# Minibinder mutations at a HutD family protein interface

## The starting interface

The starting design was a three-helix, 64-residue minibinder set against a HutD family protein from Galactobacter valiniphilus. All structures and outcomes here came from a computer model, and none was verified by experiment.

Target sequence: MEHPAEGRRVLKTFRLLPAQLWANRAGSTTEVIGFEESAPLLAGVAPWRLSVASLEFPAEFSVLPGLERTFTPVGGRVRLSVEGRLHTVGDGEQLRFAGEDVVEITDLDRPCAAVNLMSRRVPGLPRVEARTLGAGEATPSPGPVVWVNLETGMGTFDLLEGPLGAGRALGLFGPA

Starting binder: SFLEKFFKKLKSLNPEEREAFIKQFERKAEAYFPLAEEAIKKGATEEELEELQELFEIEAFIDI

Backbone model:
Amino acid sequence: MEHPAEGRRVLKTFRLLPAQLWANRAGSTTEVIGFEESAPLLAGVAPWRLSVASLEFPAEFSVLPGLERTFTPVGGRVRLSVEGRLHTVGDGEQLRFAGEDVVEITDLDRPCAAVNLMSRRVPGLPRVEARTLGAGEATPSPGPVVWVNLETGMGTFDLLEGPLGAGRALGLFGPA
Amino acid sequence: SFLEKFFKKLKSLNPEEREAFIKQFERKAEAYFPLAEEAIKKGATEEELEELQELFEIEAFIDI
């Protein structure tokens, strides 16, 4: 008998994780998993970190030399300036930029969240991609290392390992 | 320098925020110190130890 749910584990329960307000109070960040904890999950991948920001108002990103960043808004559309060039990023879409870039959120249509991936700029860069799987749909192969749950509810932003059932999630994949 | 960043961060915060920042800093220090110790025992290079320091500083100070 097949037990698809038995292979799925919750690595982090998001609602139990502490949020830290930004100094300017334009939002907060909850670290889902830090560099120090992610290393055992993915051999051969550059050190990486996942966090979720709660976005309230326009704000500047930290400048982080040596990192690659991927920004994924959830529940809203966000406008950003990256080195003076304007981008509009919709719900579940990814915008990638260098940690050295001067980046600011210039406009929000409403308060929303963003899933942020950062990684060291060394060989083995991970990537994130949003996926929506229907009931009974196979997990991608090669599959992601972990998923961030994007379904609204008690489990939103939980970090998951193993097969993703039906639903929407952000997959973290090793290098192509 | 690290000390300049640390005190600049503290000065930007009210008392409740300072307490939260210090707790986060302590949490990250508790995570990274054993990693540095283990790396030293395994013969880590100066570059590898600097990498651990950089990752610690990013996580201790970052807003977004």

The binder's second helix met target R25 through E17, and target E36 through K28, A31, Y32 and L35. Its third helix ran along target F35, L67 and R120, placing E59 between target R49 and the acidic pair E31 and E36. The tail, residues 62 to 64, lay by target W22, F61 and L64.

In each mutant, the residues being replaced belong to the binder, and the comparison is with the running best.

## The third helix and the tail

E59N/I64F replaced E59, which formed a salt bridge with target R49 and a hydrogen bond to the target F35 backbone, and I64, which rested on target W22 and F61. The pair was predicted to be severely damaging. The model could not place the binder reliably, perhaps because the acid was lost or the phenyl ring crowded the tail's pocket.

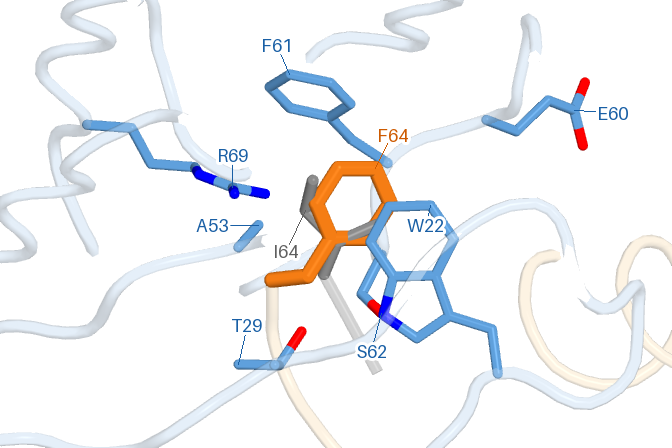
I64F near target W22, F61 and R69, with the old side chain gray, the new one orange and target residues blue. Here and below, any dashes link polar atoms that lie close in one sampled model; the discussion ignores those that don't recur across predictions.

E17W/E51D/I62S altered the glutamates paired with target R25 and R120, and an isoleucine lying against target L64 and M118. This mutant came out ahead in the prediction and became the running best. W17 leaned on target L21, D51 kept the R120 salt bridge, and the new serine only grazed target S62 and L64. A polar residue may suit position 62, although the contacts did not explain the gain.

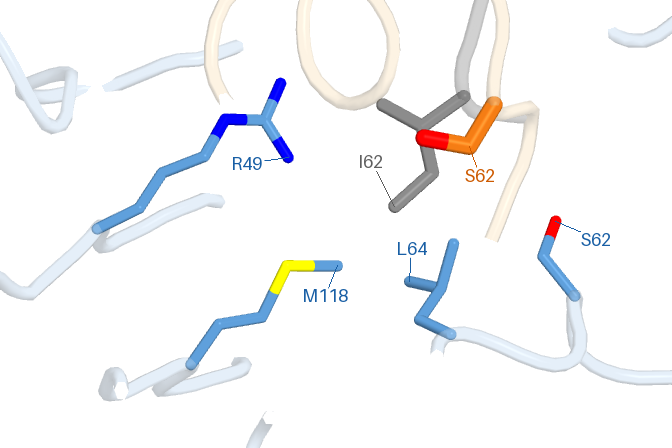
I62S beside target S62, L64 and M118.

## The helices around target F35 and E36

In R27H/L35M/L55I, R27 had skimmed target P18, L35 had rested on target E36, and L55 on target F35 and R120. By the model, the mutant was far less likely to bind. H27 had no lasting partner, M35 stayed on target E36, and I55 kept target F35 but lost R120. Binder K28 and A31 also let go of target E36, so the helices may have seated less well.

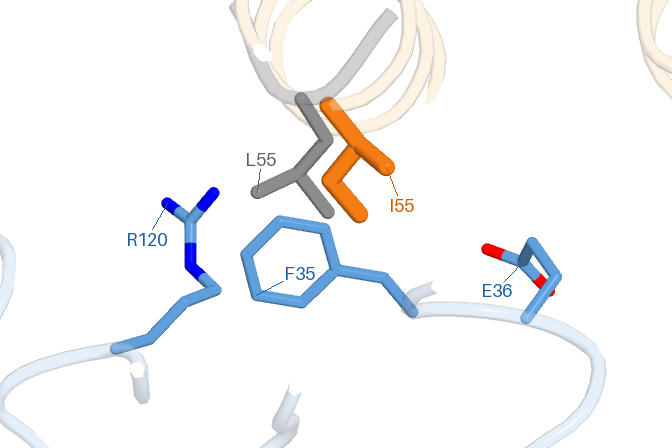
L55I with target F35, E36 and R120.

R27H/L35W/E59K again changed the residues by target P18 and E36, along with the glutamate bridged to target R49. It fell far behind in the prediction, and no dependable binding geometry emerged. Lysine would face target R49 with a like charge, though the bulky tryptophan or the histidine could also have contributed.

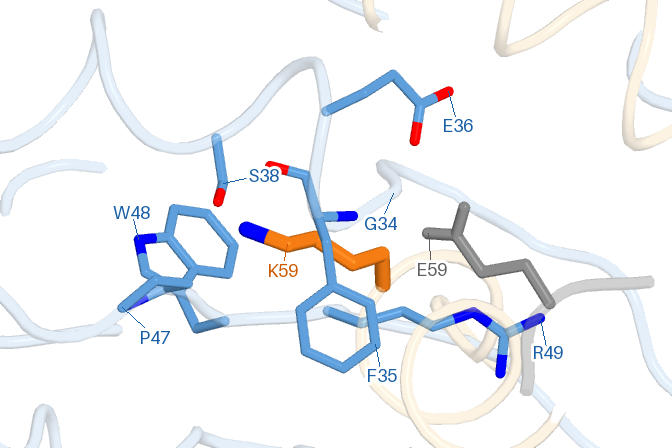
E59K laid onto the earlier design's pose, near target F35, E36 and R49.

## The target 20s loop and the W22 pocket

L13F/W17E/I64L changed two residues at target L21, where L13 made only slight contact, and the isoleucine on target W22 and F61. The combination was predicted to be advantageous and was carried forward as the running best. F13 covered target L21 and A23, the restored E17 regained its salt bridge to target R25, and binder L64 kept both aromatic neighbours. Better coverage of the loop probably helped, even though binder E59 lost its salt bridge to target R49.

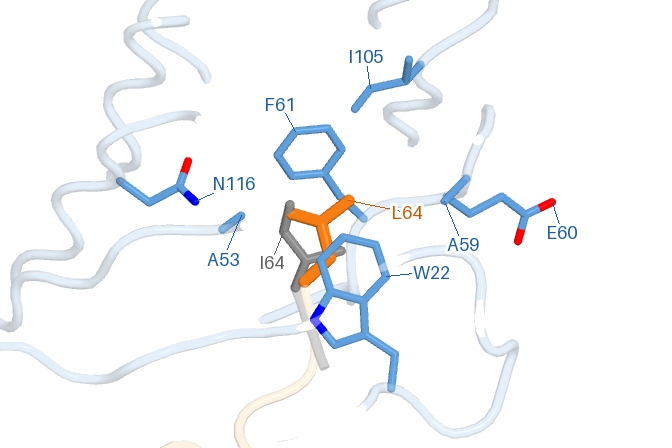
I64L among target W22, F61, I105 and N116.

K9S/F13L/A20K removed the ring on target L21 and A23, and changed K9 and A20, which brushed target L21/A23 and Q20 respectively. The model rated it less likely to bind. All the new side chains made only glancing contacts, and binder F21 came off target Q20. This fitted the idea that the loop favors a broad ring at position 13, although that change was not isolated.

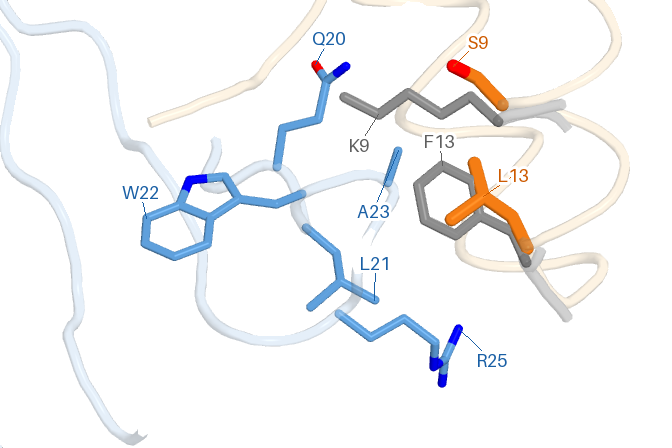
F13L and K9S along target L21, A23 and R25.

Y32R/L64I exchanged the tyrosine on target E36 and the leucine on target W22 and F61. It was predicted to be tolerated, with about the same result, and was not kept. R32 still lay against target E36, and I64 made the same contacts as leucine. Either aliphatic isomer apparently fitted the pocket.

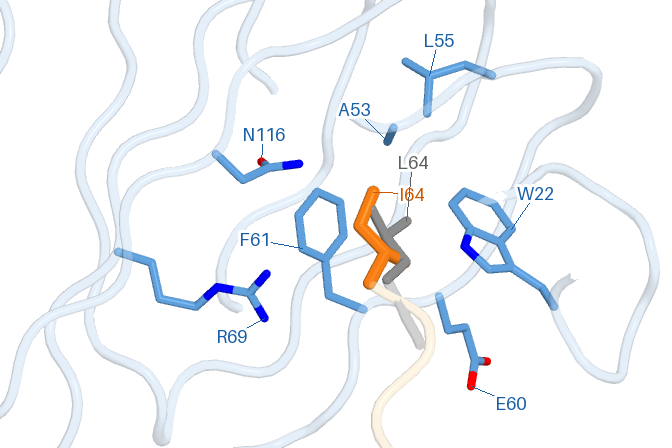
L64I with target W22, F61 and R69.

Q24L/D63Y replaced Q24, which lay against target Q20, and D63, then loosely in touch with target W22, A23, T29 and S62. The prediction put it well behind, by a large margin. L24 stayed on target Q20, while Y63 settled against target S62 and L64, and binder L64 lost a hydrogen bond to target S62. The large ring may have disturbed the tail.

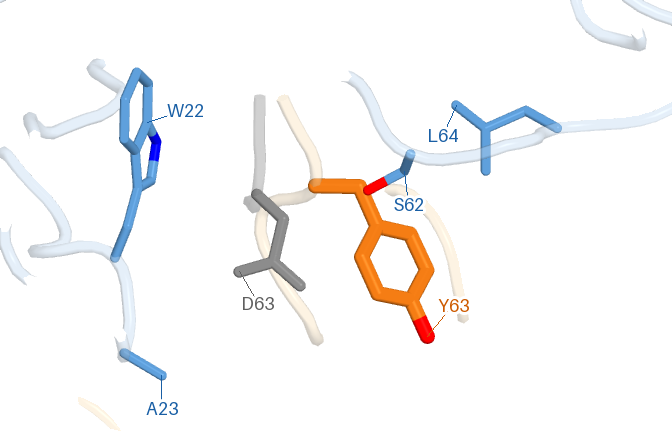
D63Y near target W22, A23, S62 and L64.

E17S/L64Q took away the partner of target R25 and L21 and the leucine on target W22 and F61. These mutations were predicted to be highly damaging, and the binder's position became uncertain. Since an earlier running best had managed without the R25 salt bridge, a polar amide in the aromatic pocket was the likelier cause.

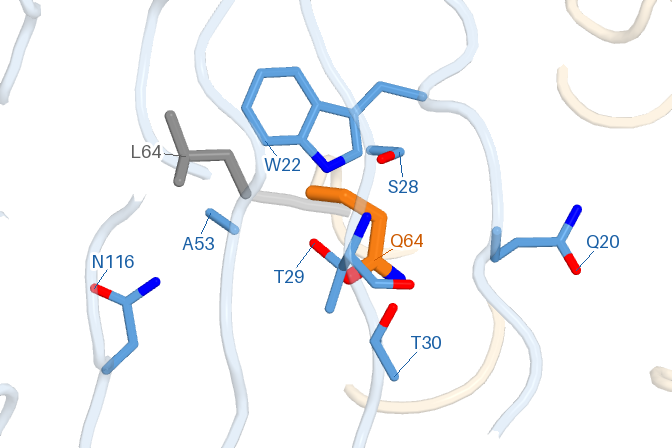
L64Q laid onto the earlier design's pose, near target W22, T29 and N116.

## The charged patch around target R49

Q24F/L55F/E59D changed Q24 on target Q20, L55 on target F35 and R120, and E59 among target E31, G34, F35 and R49. It came out level in the prediction and was set aside. F24 kept target Q20, F55 additionally reached target P47, and D59 bridged to target R49 while retaining the hydrogen bond to the F35 backbone. The shorter acid seemed able to do glutamate's job.

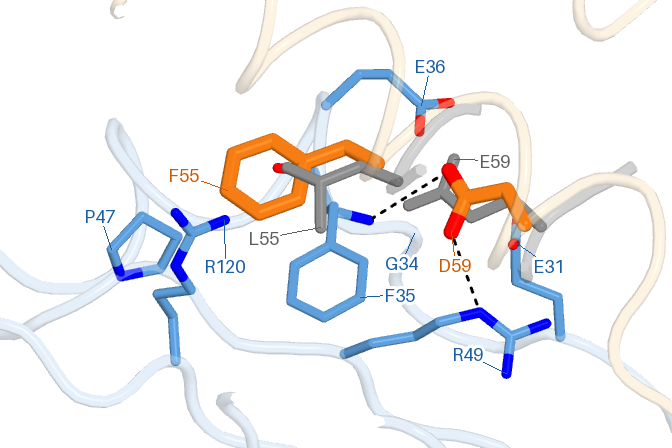
E59D and L55F with target F35, P47, R49 and R120.

K9R/E59K altered a lysine at the edge of target L21 and A23, and reversed the charge beside target F35 and R49. The mutant was much less likely to bind, by the model. It adopted a different pose, with R9 hydrogen-bonded to target S62 and K59 paired with target E104. The original site apparently disfavored a positive charge at 59, despite the nearby target acids.

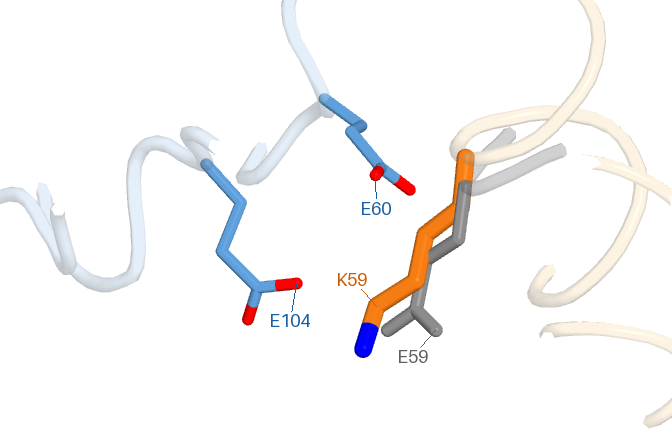
E59K near target E60 and E104, with the old binder laid onto the new pose.

E17W/E59F swapped out the glutamates at target R25 and at target F35 and R49. A large drop followed in the prediction, with no trustworthy placement. W17 had appeared in a former running best, so suspicion fell on F59, whose ring could not hydrogen-bond to the target backbone.

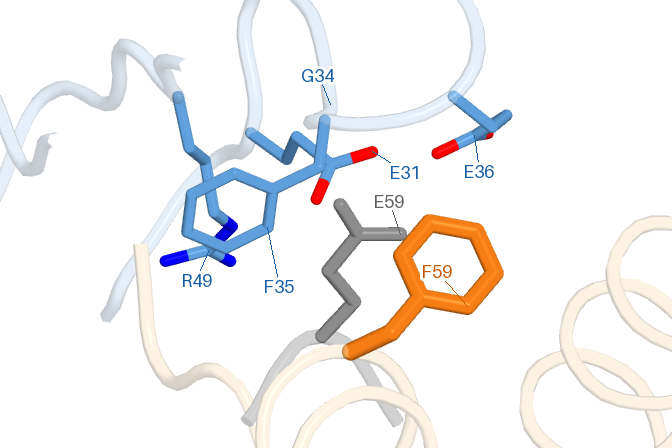
E59F laid onto the earlier design's pose, by target E31, F35 and R49.

K28E/E54D/E59Q changed the lysine bridging target E31 and E36, a glutamate just reaching target R120, and the acid by target R49. The set was predicted to be very damaging, leaving the model unsure where the binder sat. E28 would confront acidic target residues, and Q59 would offer target R49 no countercharge; either could account for the loss.

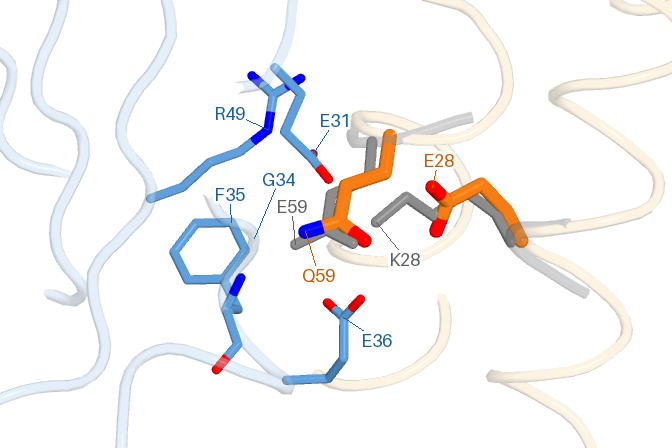
E59Q and K28E laid onto the earlier design's pose, with target E31, E36 and R49.

## Target R120 and the interface rim

R27Q/D51E involved R27, by then without a consistent target partner, and D51, which only skimmed target R120. By the model this mutant was more likely to bind, and it became the running best. Q27 also stayed clear of the target, but E51 formed a salt bridge with target R120, and binder Q24 gained a hydrogen bond to the target A19 backbone. Glutamate's longer reach was a plausible reason, though Q27 may have helped indirectly.

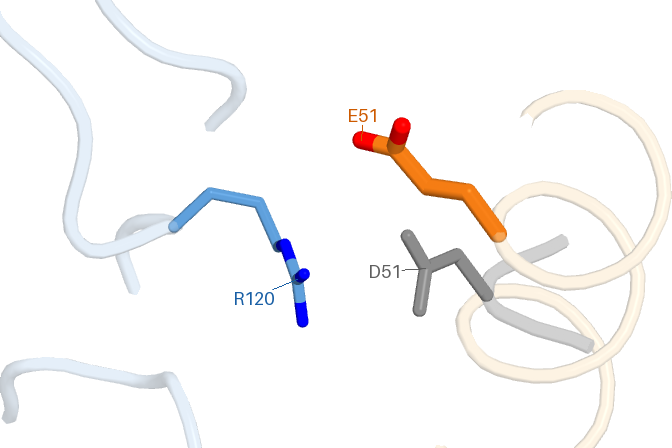
D51E beside target R120.

A20Q/E51W/E59F changed an alanine at the fringe of target Q20 and the glutamates by target R120 and R49. It came out behind in the prediction. Binder Q20 hydrogen-bonded to the target A19 backbone, W51 spread over target G66, L67 and R120, and F59 turned toward target Q20 and E31. The new contacts seemingly failed to repay the lost R120 salt bridge and F35 hydrogen bond.

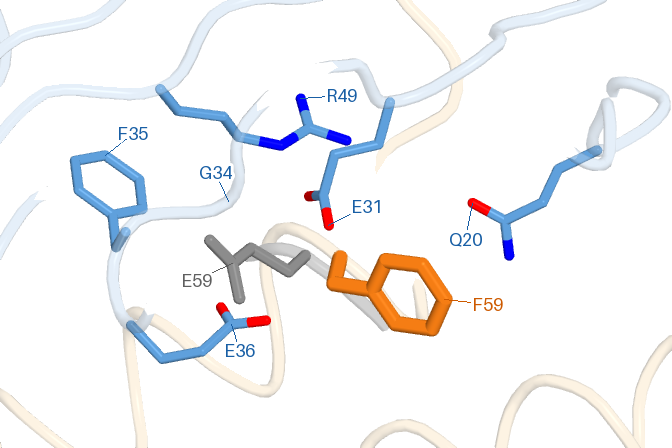
E59F among target Q20, E31, F35 and R49.

Q24S/L35V/L55F replaced Q24, which touched target P18 and hydrogen-bonded to A19 and Q20, plus the leucines on target E36 and on target F35 and R120. The model found it about as likely to bind, and the running best stood. S24 and V35 kept only faint contact with target Q20 and E36 respectively, while F55 lay on target F35 and P47. Either those rim contacts mattered little or the ring made up for them.

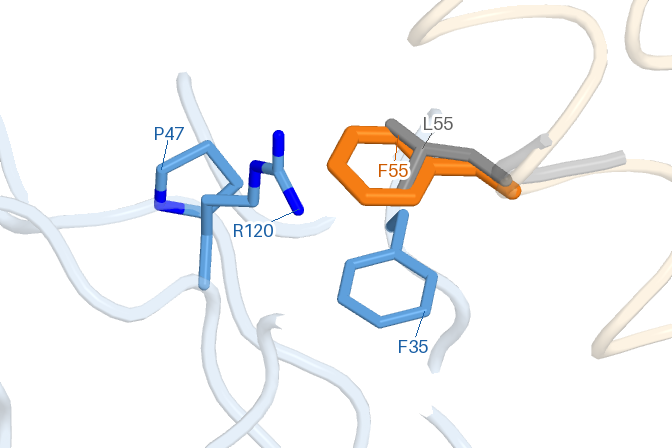
L55F with target F35, P47 and R120.

Q24K/E59D/S62A changed the same glutamine at target P18, A19 and Q20, the acid at target F35 and R49, and the serine grazing target S62 and L64. The prediction showed it as tolerated, with no real change, and it was not adopted. K24 kept target Q20 but approached the like-charged R49, D59 bridged to that arginine, and A62 remained peripheral. Keeping an acid at 59 and a small residue at 62 probably preserved the fit.

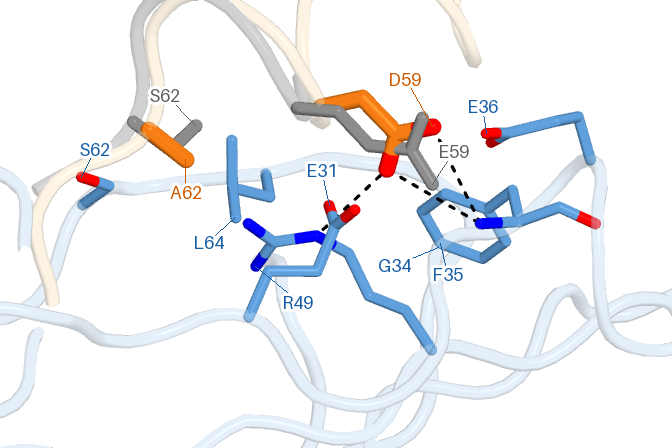
E59D and S62A with target F35, R49, S62 and L64.

## The hydrophobic face of the third helix

K28S/L35E/I58N removed the lysine paired with target E31 and E36, the leucine on target E36, and the isoleucine on target L64, L67 and M118. It finished far behind in the prediction, without a credible bound arrangement. Each mutation offered a possible cause: lost salt bridges, an acid beside target E36, or an amide on a greasy patch.

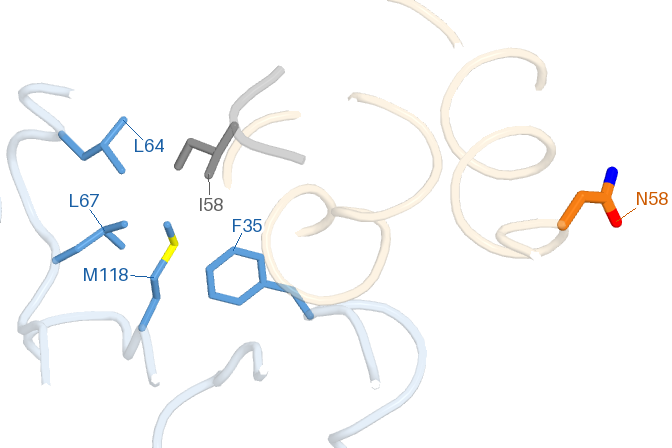
I58N laid onto the earlier design's pose, by target L64, L67 and M118.

E54R/L55F changed a glutamate in slight contact with target R120 and the leucine on target F35 and R120. The predicted outcome was essentially unchanged, so neither mutation was kept. R54 hydrogen-bonded to the target P65 backbone but sat near the positive R120, while F55 added target P47 and binder I58 lost target L67. Gains and losses may have cancelled.

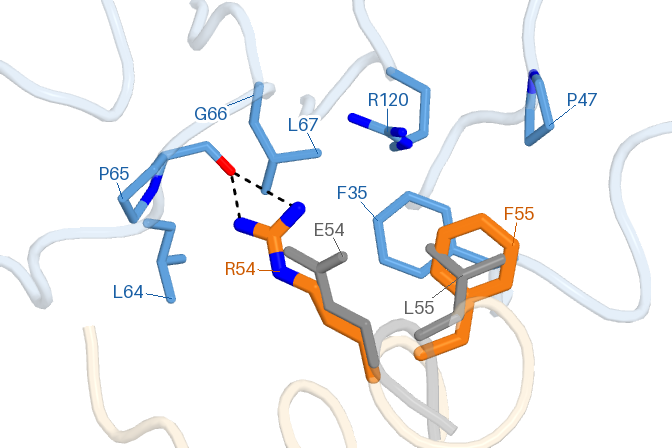
L55F and E54R with target F35, P47, P65 and R120.

## What the target wants from a binder

The best design overall came from the R27Q/D51E mutant. It differed from the start by L13F/R27Q/I62S/I64L and came out far ahead of it in the prediction, with a confidently modelled interface.

Final binder: SFLEKFFKKLKSFNPEEREAFIKQFEQKAEAYFPLAEEAIKKGATEEELEELQELFEIEAFSDL

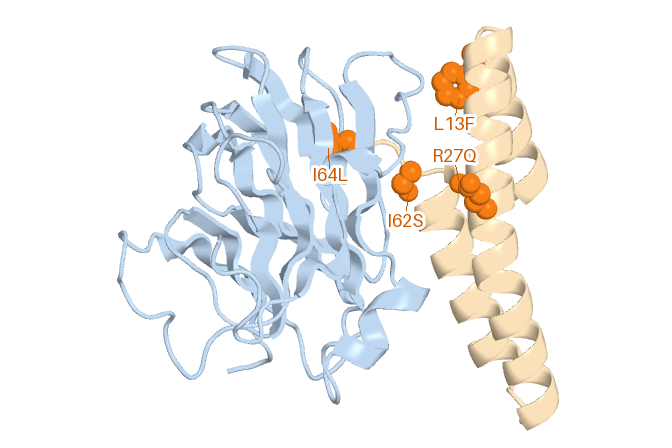
The final complex, with the target pale blue, the binder pale orange and side chains that differ from the start as orange spheres.

Because mutations always came in groups, preferences at single positions remained inferences. The predictions most consistently favored an acid at binder position 59, next to target R49 and the F35 backbone: aspartate was tolerated, whereas every mutant with an amide, lysine or phenylalanine there fell behind. They also favored K28 facing target E31 and E36, E51 at target R120, and E17 at target R25, though that last pairing was dispensable.

For packing, the predictions favored phenylalanine at 13 over target L21 and A23, leucine or phenylalanine at 55 on target F35, isoleucine at 58 on target L64, L67 and M118, and leucine or isoleucine at 64 against target W22 and F61. The tail fared best with a small residue at 62 and aspartate retained at 63. Positions 24, 32 and 54 accepted quite different side chains. The changes to avoid, by the model, were losing the charges at 28 or 59, putting polar groups at 58 or 64, and adding aromatic bulk at 63 or 64.